The target is bacterial formate dehydrogenase subunit delta.

Target sequence: MRTQREQLLVMLNQIIDNNSYDRSPEQTADATATHLQKFWARSMKQQIIAYMDEDGSELCETGRLAVQKLQSI

Starting antibody Fv, with heavy (H:) and light (L:) chains each numbered sequentially: VH: QVQLVESGGGLVKPGGSLRLSCAASGFTFSNSVMSWVRQAPGKGLEWVGRILSKPLGSTTDYAAPVKGRFTFSRDDSKNTLYLQMSSLKTEDTALYYCTTFGEVFTRTFTLVEYWGQGTLVTVSS VL: DIQMTQSPSSLSASVGDRVTITCRASQSISKQLNWYQQKPGKAPKFLIYAASKLTGGVPSRFRGSGSGTDFTLTISSLQPEDFATYYCQQDDSDAHTFGQGTKVEIK

Predicted complex (target, then binder):
């Protein structure tokens, strides 16, 4: 059974994968941050940002960049 | 081709109830975030609420004026969004639109918001 | 809910004019500000998100700017198709409130 954090990480990786074709990691991170901004609840965005700040070990490089971009919005 | 078709509007007395529907096609409905926005005749836009996608738990958020009176639900097997309204007031009179950006996992990033033509709700004695 | 206040409520302008519309939030919303255009009898059109990012197909004469509580929409050279009502909307909170709108009319 997945925790909410595990579910959010799975979805984040799916968003990254779906936006990575023919794009640089920077472009993928931009598209990913936009998806999180538009489609995730505030508490979900806060959870993924907090995870990055505390540990973040399961975020890939593009995922870290996307969450950083989300934080700067 | 994305389509949103609202229905269920009509004339209802204050204190009454009404259920609106939004039939959706042309995208994976269960992966969408769906919203209701209303516009009173000759007035501005008013956000009513939204329901998150199935993978995000289909949780809902409502504008303060309708919280406790309006309930969103989705039937992903029928590609249909519902708005259940109760304890209706004259200030709820408006054209009700459903809206979406389509599915959240698209490969091609083009942020396009789709709107239905709306369904009219008139709350009057 | 976060209140969004637009200024002015209406304005008159001529083709070719530079038009500026402002939007103020009741609390900081970072850059979480959208702009919409609505013509009479039509559904609104999504123009700008994240304060400054144009959606596809929106002409470059449209420019959004701002952060925190104060935001602007600028049309650098008004065209006949730009006469419409413009709305800001915040999506920082989970209740995505609109401003009251600014009607741009032909002079």

All structures and outcomes here are a model's predictions, plausible but never measured.

Q: H:Leu52 in CDR-H2 rests on target Met44, H:Phe109 in CDR-H3 covers target Ala31 and Thr34, and L:Asp91 in CDR-L3 pairs with target Lys38. Is predicted binding up, down or flat after H:Leu52Phe + H:Phe109Leu + L:Asp91Tyr?

A: Far down, with no reliable pose. Losing the salt bridge could matter, but the three changes cannot be separated.

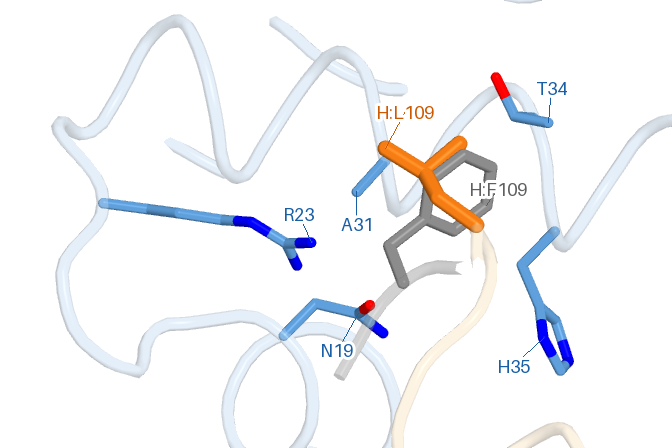
H:Phe109Leu near target Ala31 and Thr34, with the old side chain gray, the new one orange and the target blue. Throughout, dashed lines are the polar contacts of just the one model drawn; the description keeps to bonds found in a majority of the models.

Q: H:Leu56 in CDR-H2 touches target Met11, Trp40 and Met44. In CDR-H3, H:Phe101 meets target Lys38 and Phe39, and H:Phe105 meets target Ile15 and Asn18. Does H:Leu56Phe + H:Phe101His + H:Phe105Gly + H:Phe109Leu improve or worsen modelled binding?

A: It worsens it greatly, and the model cannot place the antibody confidently. Replacing three phenylalanines may strip away too much nonpolar surface.

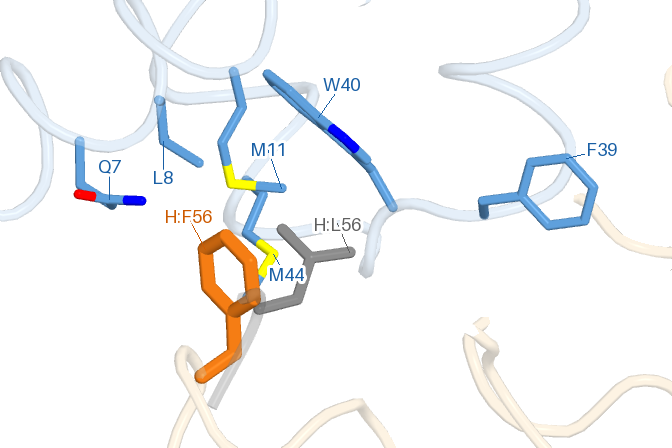
H:Leu56Phe by target Met11, Trp40 and Met44, with the mutant laid onto the parent's pose.

Q: L:Asp94 in CDR-L3 touches target Ala41 and hydrogen-bonds to the backbone of target Arg42. True or false: L:Asp94Asn strengthens predicted binding.

A: False; it gets much weaker. The hydrogen bond survives, but the Ala41 contact goes, as does a bond from L:Gln32 to target Gln37. The two side chains have similar shapes, so the negative charge probably matters.

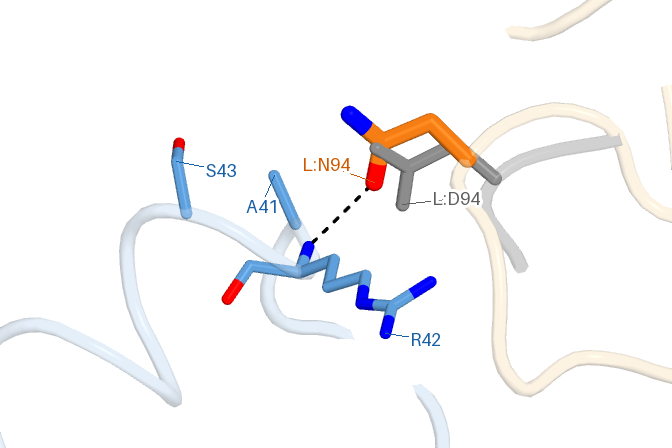
L:Asp94Asn beside target Ala41, Arg42 and Ser43.

Q: H:Val33 in CDR-H1 sits against target Phe39. Does H:Val33Glu make the binder stickier in the model?

A: No, less sticky. Glutamate only grazes the ring, and CDR-H2 loses some contact with target Met11 and Met44. A charge likely suits this greasy patch poorly.

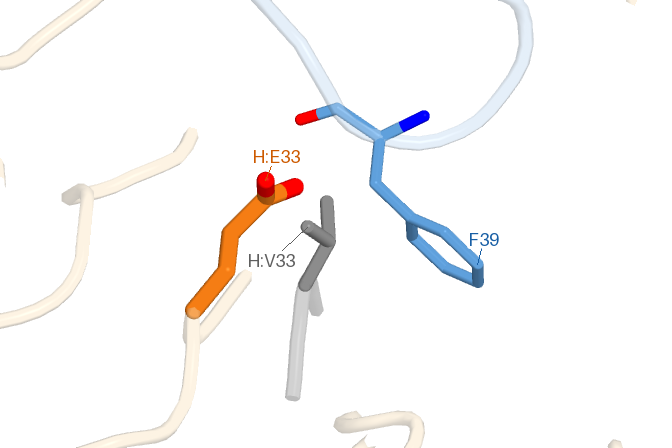
H:Val33Glu next to target Phe39.

Q: L:Asp91 forms a salt bridge with target Lys38. Is L:Asp91Pro expected to reduce binding?

A: Yes, sharply, and no dependable pose emerges. Proline cannot pair with lysine, and it may also distort the loop.

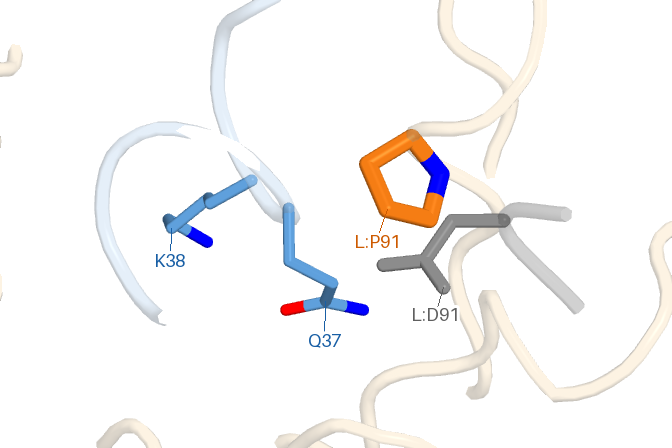
L:Asp91Pro near target Gln37 and Lys38.

Q: H:Leu56 nestles among target Met11, Trp40 and Met44. Is H:Leu56Arg predicted to be a stronger binder?

A: No, a much weaker one, without a convincing pose. A long, charged side chain is probably hard to fit among these hydrophobic residues.

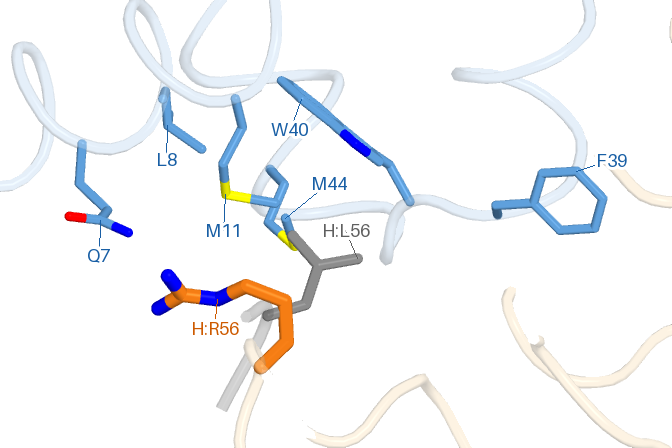
H:Leu56Arg amid target Met11, Trp40 and Met44.

Q: H:Val33 touches target Phe39, H:Pro55 in CDR-H2 touches target Met11, and L:Asp92 in CDR-L3 makes a salt bridge and a backbone hydrogen bond with target Arg42. Up, down or flat: computed binding after H:Val33Ile + H:Pro55Lys + L:Asp92Phe?

A: Steeply down. With three sites altered and no trustworthy pose, the cause stays open.

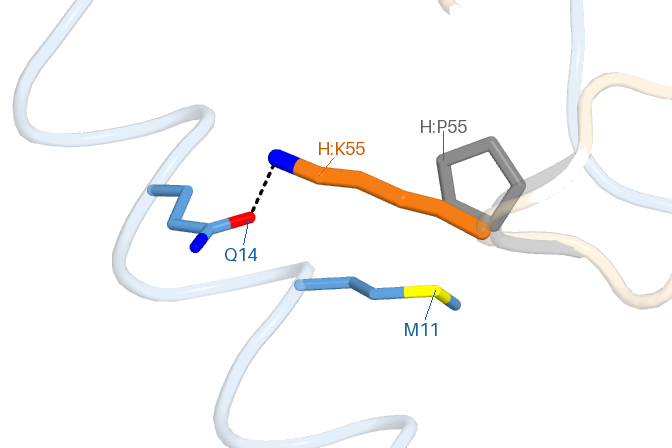
H:Pro55Lys near target Met11 and Gln14.

Q: Back at H:Leu56, against target Met11, Trp40 and Met44, can you tell whether H:Leu56Ala improves or worsens predicted binding?

A: It improves it, and this mutant becomes the parent. Alanine still reaches both methionines but leaves Trp40, and a few contacts elsewhere fade. Fewer contacts hardly explain a gain, though a preference for a small residue here would fit the losses with arginine and the phenylalanine-containing mutant.

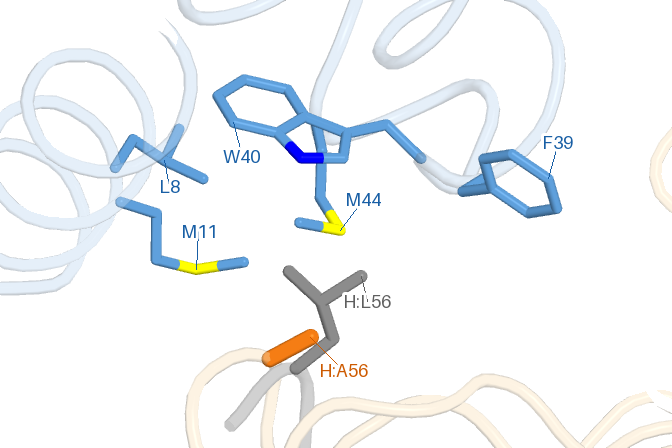
H:Leu56Ala beside target Met11, Trp40 and Met44.

Q: In the new parent, L:Asp94 still contacts target Ala41 and the Arg42 backbone. True or false: L:Asp94Glu strengthens modelled binding.

A: False; it falls a long way. Glutamate keeps the charge and the hydrogen bond but, like asparagine, loses Ala41. The site seems to need aspartate's short reach and its charge together.

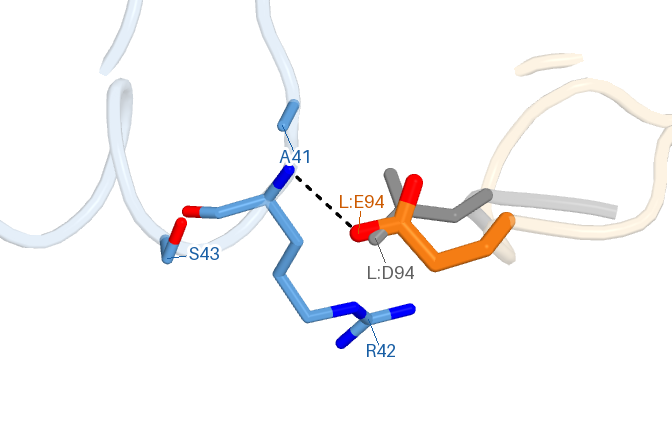
L:Asp94Glu by target Ala41, Arg42 and Ser43.

Q: In CDR-H3, H:Thr108 brushes target Arg23, while H:Phe109 now lies on target Arg23 and Ala31. Is H:Thr108Ser + H:Phe109Arg + L:Asp94Glu expected to be stickier?

A: No, far less sticky. The serine makes no lasting contact, and the arginine bonds to the backbone of target Tyr21 but sits near the like charge of Arg23. L:Asp94Glu, barely in contact here, was already costly alone, so the other two are hard to judge.

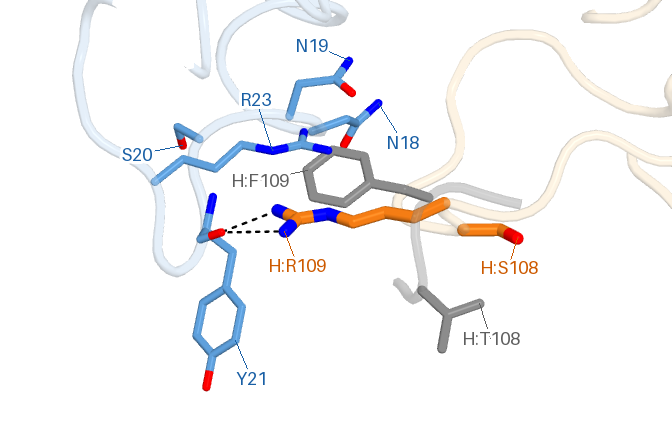
H:Phe109Arg + H:Thr108Ser near target Tyr21 and Arg23, with the parent laid onto the new pose.

Q: H:Phe101 leans on target Lys38 and Phe39, and L:Asn34 in CDR-L1 just reaches that lysine. Does H:Phe101Tyr + L:Asn34Tyr + L:Asp94Glu reduce predicted binding?

A: Yes, heavily, leaving no reliable pose. L:Asp94Glu could account for that by itself, so we learn little about either tyrosine.

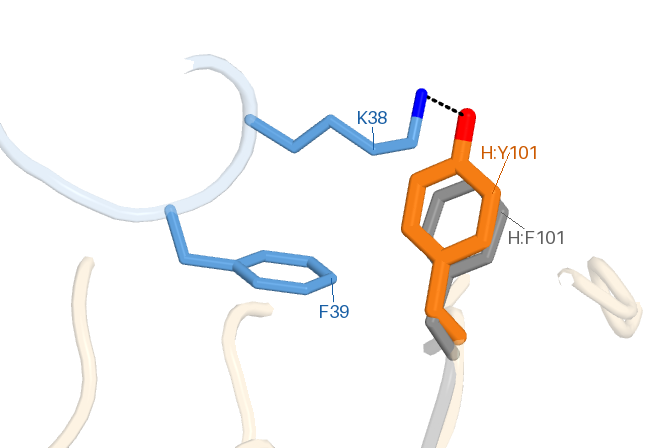
H:Phe101Tyr against target Lys38 and Phe39.

Q: H:Arg50 in CDR-H2 only skims target Ala41. Is H:Arg50Met a stronger binder in the model?

A: No, far weaker. Methionine has no stable target contact. H:Ala56 loses target Met11, and L:Asp94 loses Ala41 as H:Leu52 picks it up. The arginine may work indirectly, by positioning the surrounding loops.

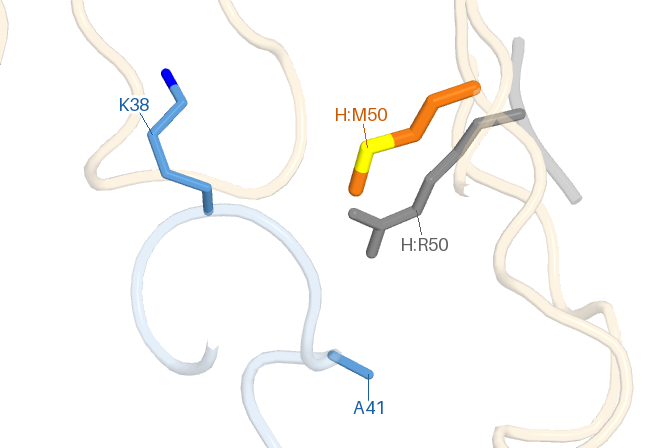
H:Arg50Met near target Lys38 and Ala41.

Q: L:Ser30 in CDR-L1 lightly touches target Ile73. Up, down or flat: expected binding after L:Ser30Arg?

A: Flat, so the parent stays. Arginine lies against Ile73 and bonds to its backbone, but also approaches the positive target Arg42. Gain and repulsion may cancel.

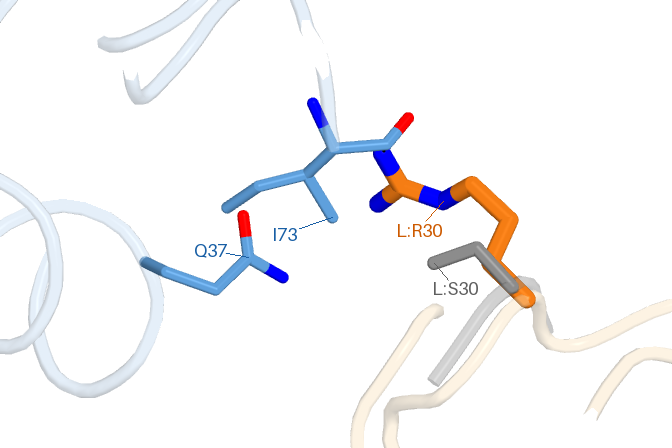
L:Ser30Arg near target Gln37 and Ile73.

Q: L:Asp91 remains paired with target Lys38. Does L:Asp91Trp improve or worsen computed binding?

A: It worsens it severely, and the pose becomes uncertain. Tyrosine, proline and tryptophan all remove the acid, and every mutant carrying one fares badly, which points to the salt bridge as an anchor.

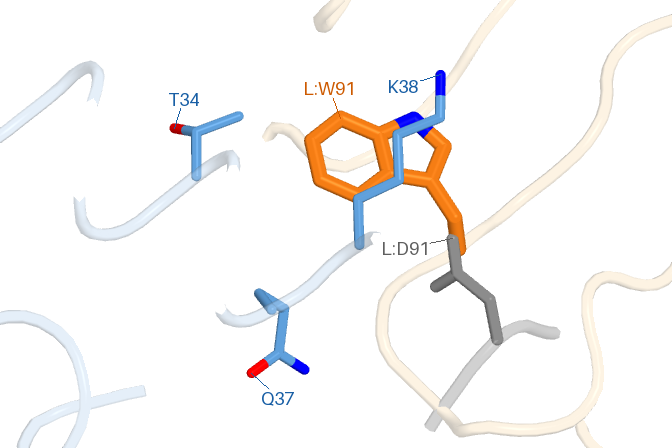
L:Asp91Trp beside target Thr34, Gln37 and Lys38.

Q: In CDR-H3, H:Val104 touches target Phe39 and H:Arg107 touches target Tyr21. True or false: H:Arg50Met + H:Val104Phe + H:Arg107Phe + L:Asp94Tyr strengthens predicted binding.

A: False; it drops greatly, with no credible pose. Changing H:Arg50 or L:Asp94 alone was already damaging, which obscures any effect of the phenylalanines.

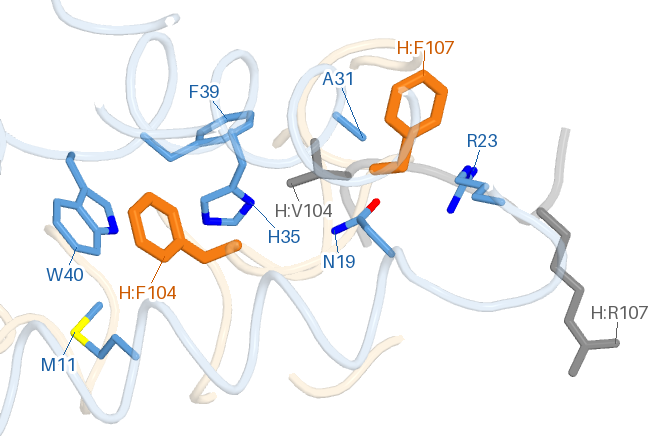
H:Val104Phe + H:Arg107Phe near target Arg23, His35 and Phe39, with the mutant laid onto the parent's pose.

Q: H:Ser58 in CDR-H2 and L:Lys53 in CDR-L2 have no regular target contact. L:Gln32 in CDR-L1 rests on target Gln37, and L:Asp92 now only grazes target Gln37 and Lys45. Does H:Ser58Leu + L:Gln32Glu + L:Lys53Arg + L:Asp92Tyr make the modelled binder stickier?

A: Yes, stickier, and all four carry forward into the parent. L:Glu32 forms salt bridges with target Arg42 and Lys45, hydrogen-bonds to Gln37 and touches target Ile73. L:Arg53 pairs with target Asp30, and L:Tyr92 lies against Arg42 with a backbone hydrogen bond. H:Leu58 stays out of contact. Better charge matching is a plausible reason, though no single mutation can claim the gain.

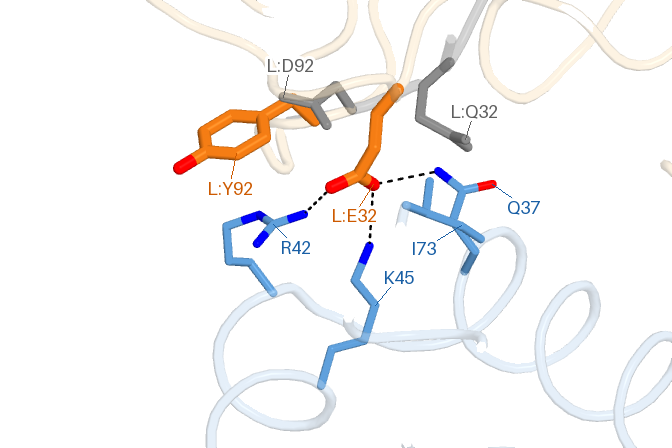
L:Gln32Glu + L:Asp92Tyr with target Gln37, Arg42, Lys45 and Ile73.

Q: H:Phe101 contacts target Lys38 and Phe39, H:Glu103 in CDR-H3 has no settled partner, and L:Ser30 now bonds to the backbone of target Ile73. Does H:Phe101Tyr + H:Glu103Leu + L:Ser30Gly reduce predicted binding?

A: No, it increases it, and this becomes the parent. Tyrosine keeps both contacts, leucine settles on target His35, and glycine gives up the hydrogen bond. H:Phe109 gains target Asp30 and Ala31, while H:Val104 lets go of His35 and Phe39. Trading an idle charge for nonpolar contact may help, but the three mutations are tested only as a group.

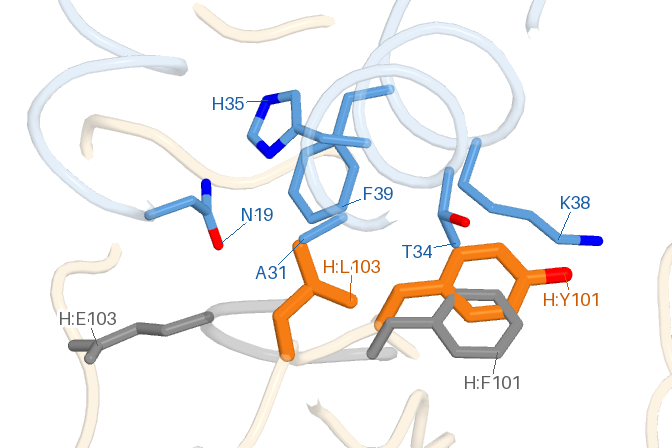
H:Phe101Tyr + H:Glu103Leu by target His35, Lys38 and Phe39.

Q: H:Pro55 now brushes target Gln7 and Met11, and H:Arg107 brushes target Gln27. H:Thr108 touches Gln27 and bonds through its backbone to target Arg23, while L:Thr55 in CDR-L2 has no steady contact. Is H:Pro55Glu + H:Arg107Gly + H:Thr108Asp + L:Thr55Ser expected to be a stronger binder?

A: No, it should bind about as well, and the parent stays. Glutamate rests on Met11, while glycine and serine hold no contact. Aspartate loses threonine's interactions and sits near the like charge of target Asp30. These effects may offset each other.

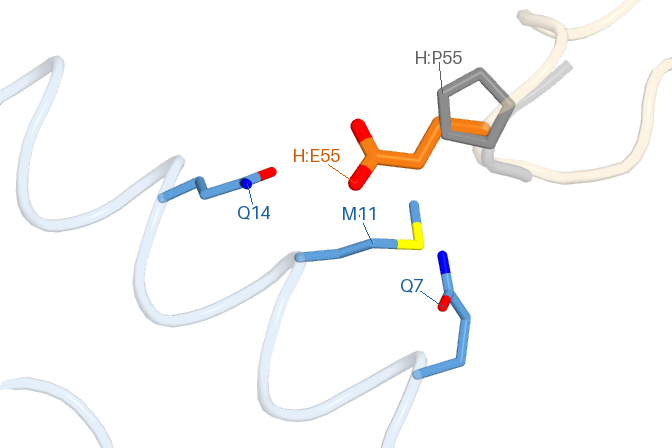
H:Pro55Glu near target Gln7, Met11 and Gln14.

The best design carries H:Leu56Ala + H:Ser58Leu + H:Phe101Tyr + H:Glu103Leu + L:Ser30Gly + L:Gln32Glu + L:Lys53Arg + L:Asp92Tyr. It is predicted to bind far better than the start, with a confidently modelled interface.

Its sequence: VH: QVQLVESGGGLVKPGGSLRLSCAASGFTFSNSVMSWVRQAPGKGLEWVGRILSKPAGLTTDYAAPVKGRFTFSRDDSKNTLYLQMSSLKTEDTALYYCTTYGLVFTRTFTLVEYWGQGTLVTVSS VL: DIQMTQSPSSLSASVGDRVTITCRASQSIGKELNWYQQKPGKAPKFLIYAASRLTGGVPSRFRGSGSGTDFTLTISSLQPEDFATYYCQQDYSDAHTFGQGTKVEIK

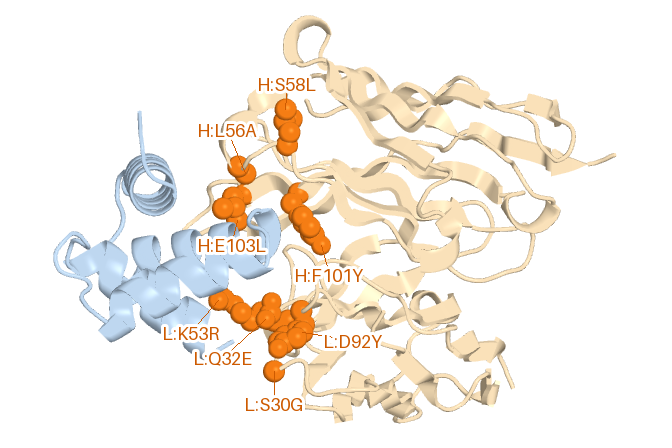
The final complex, with the target pale blue, the binder pale orange and the changed side chains as orange spheres.

So what does this target want? The predictions favor light-chain acids facing its basic stretch. The evidence is firmest for L:Asp91, paired with target Lys38, and L:Asp94, at the Arg42 backbone, where even asparagine or glutamate is costly. They also favor, though only as a group, L:Glu32 between target Arg42 and Lys45, L:Tyr92 against Arg42 and L:Arg53 opposite target Asp30.

On the heavy chain, the predictions favor mostly nonpolar contact: H:Val33 and an aromatic ring at H:101 on target Phe39, a small H:Ala56 on Met44, and H:Leu103, H:Phe109 and H:Leu111 along the helix from target Asp30 to Lys38. H:Arg50 appears worth keeping despite its slight contact, whereas L:30 seems tolerant. The model argues against putting a charge at H:33, a large or charged residue at H:56, or anything in place of the aspartates at L:91 and L:94.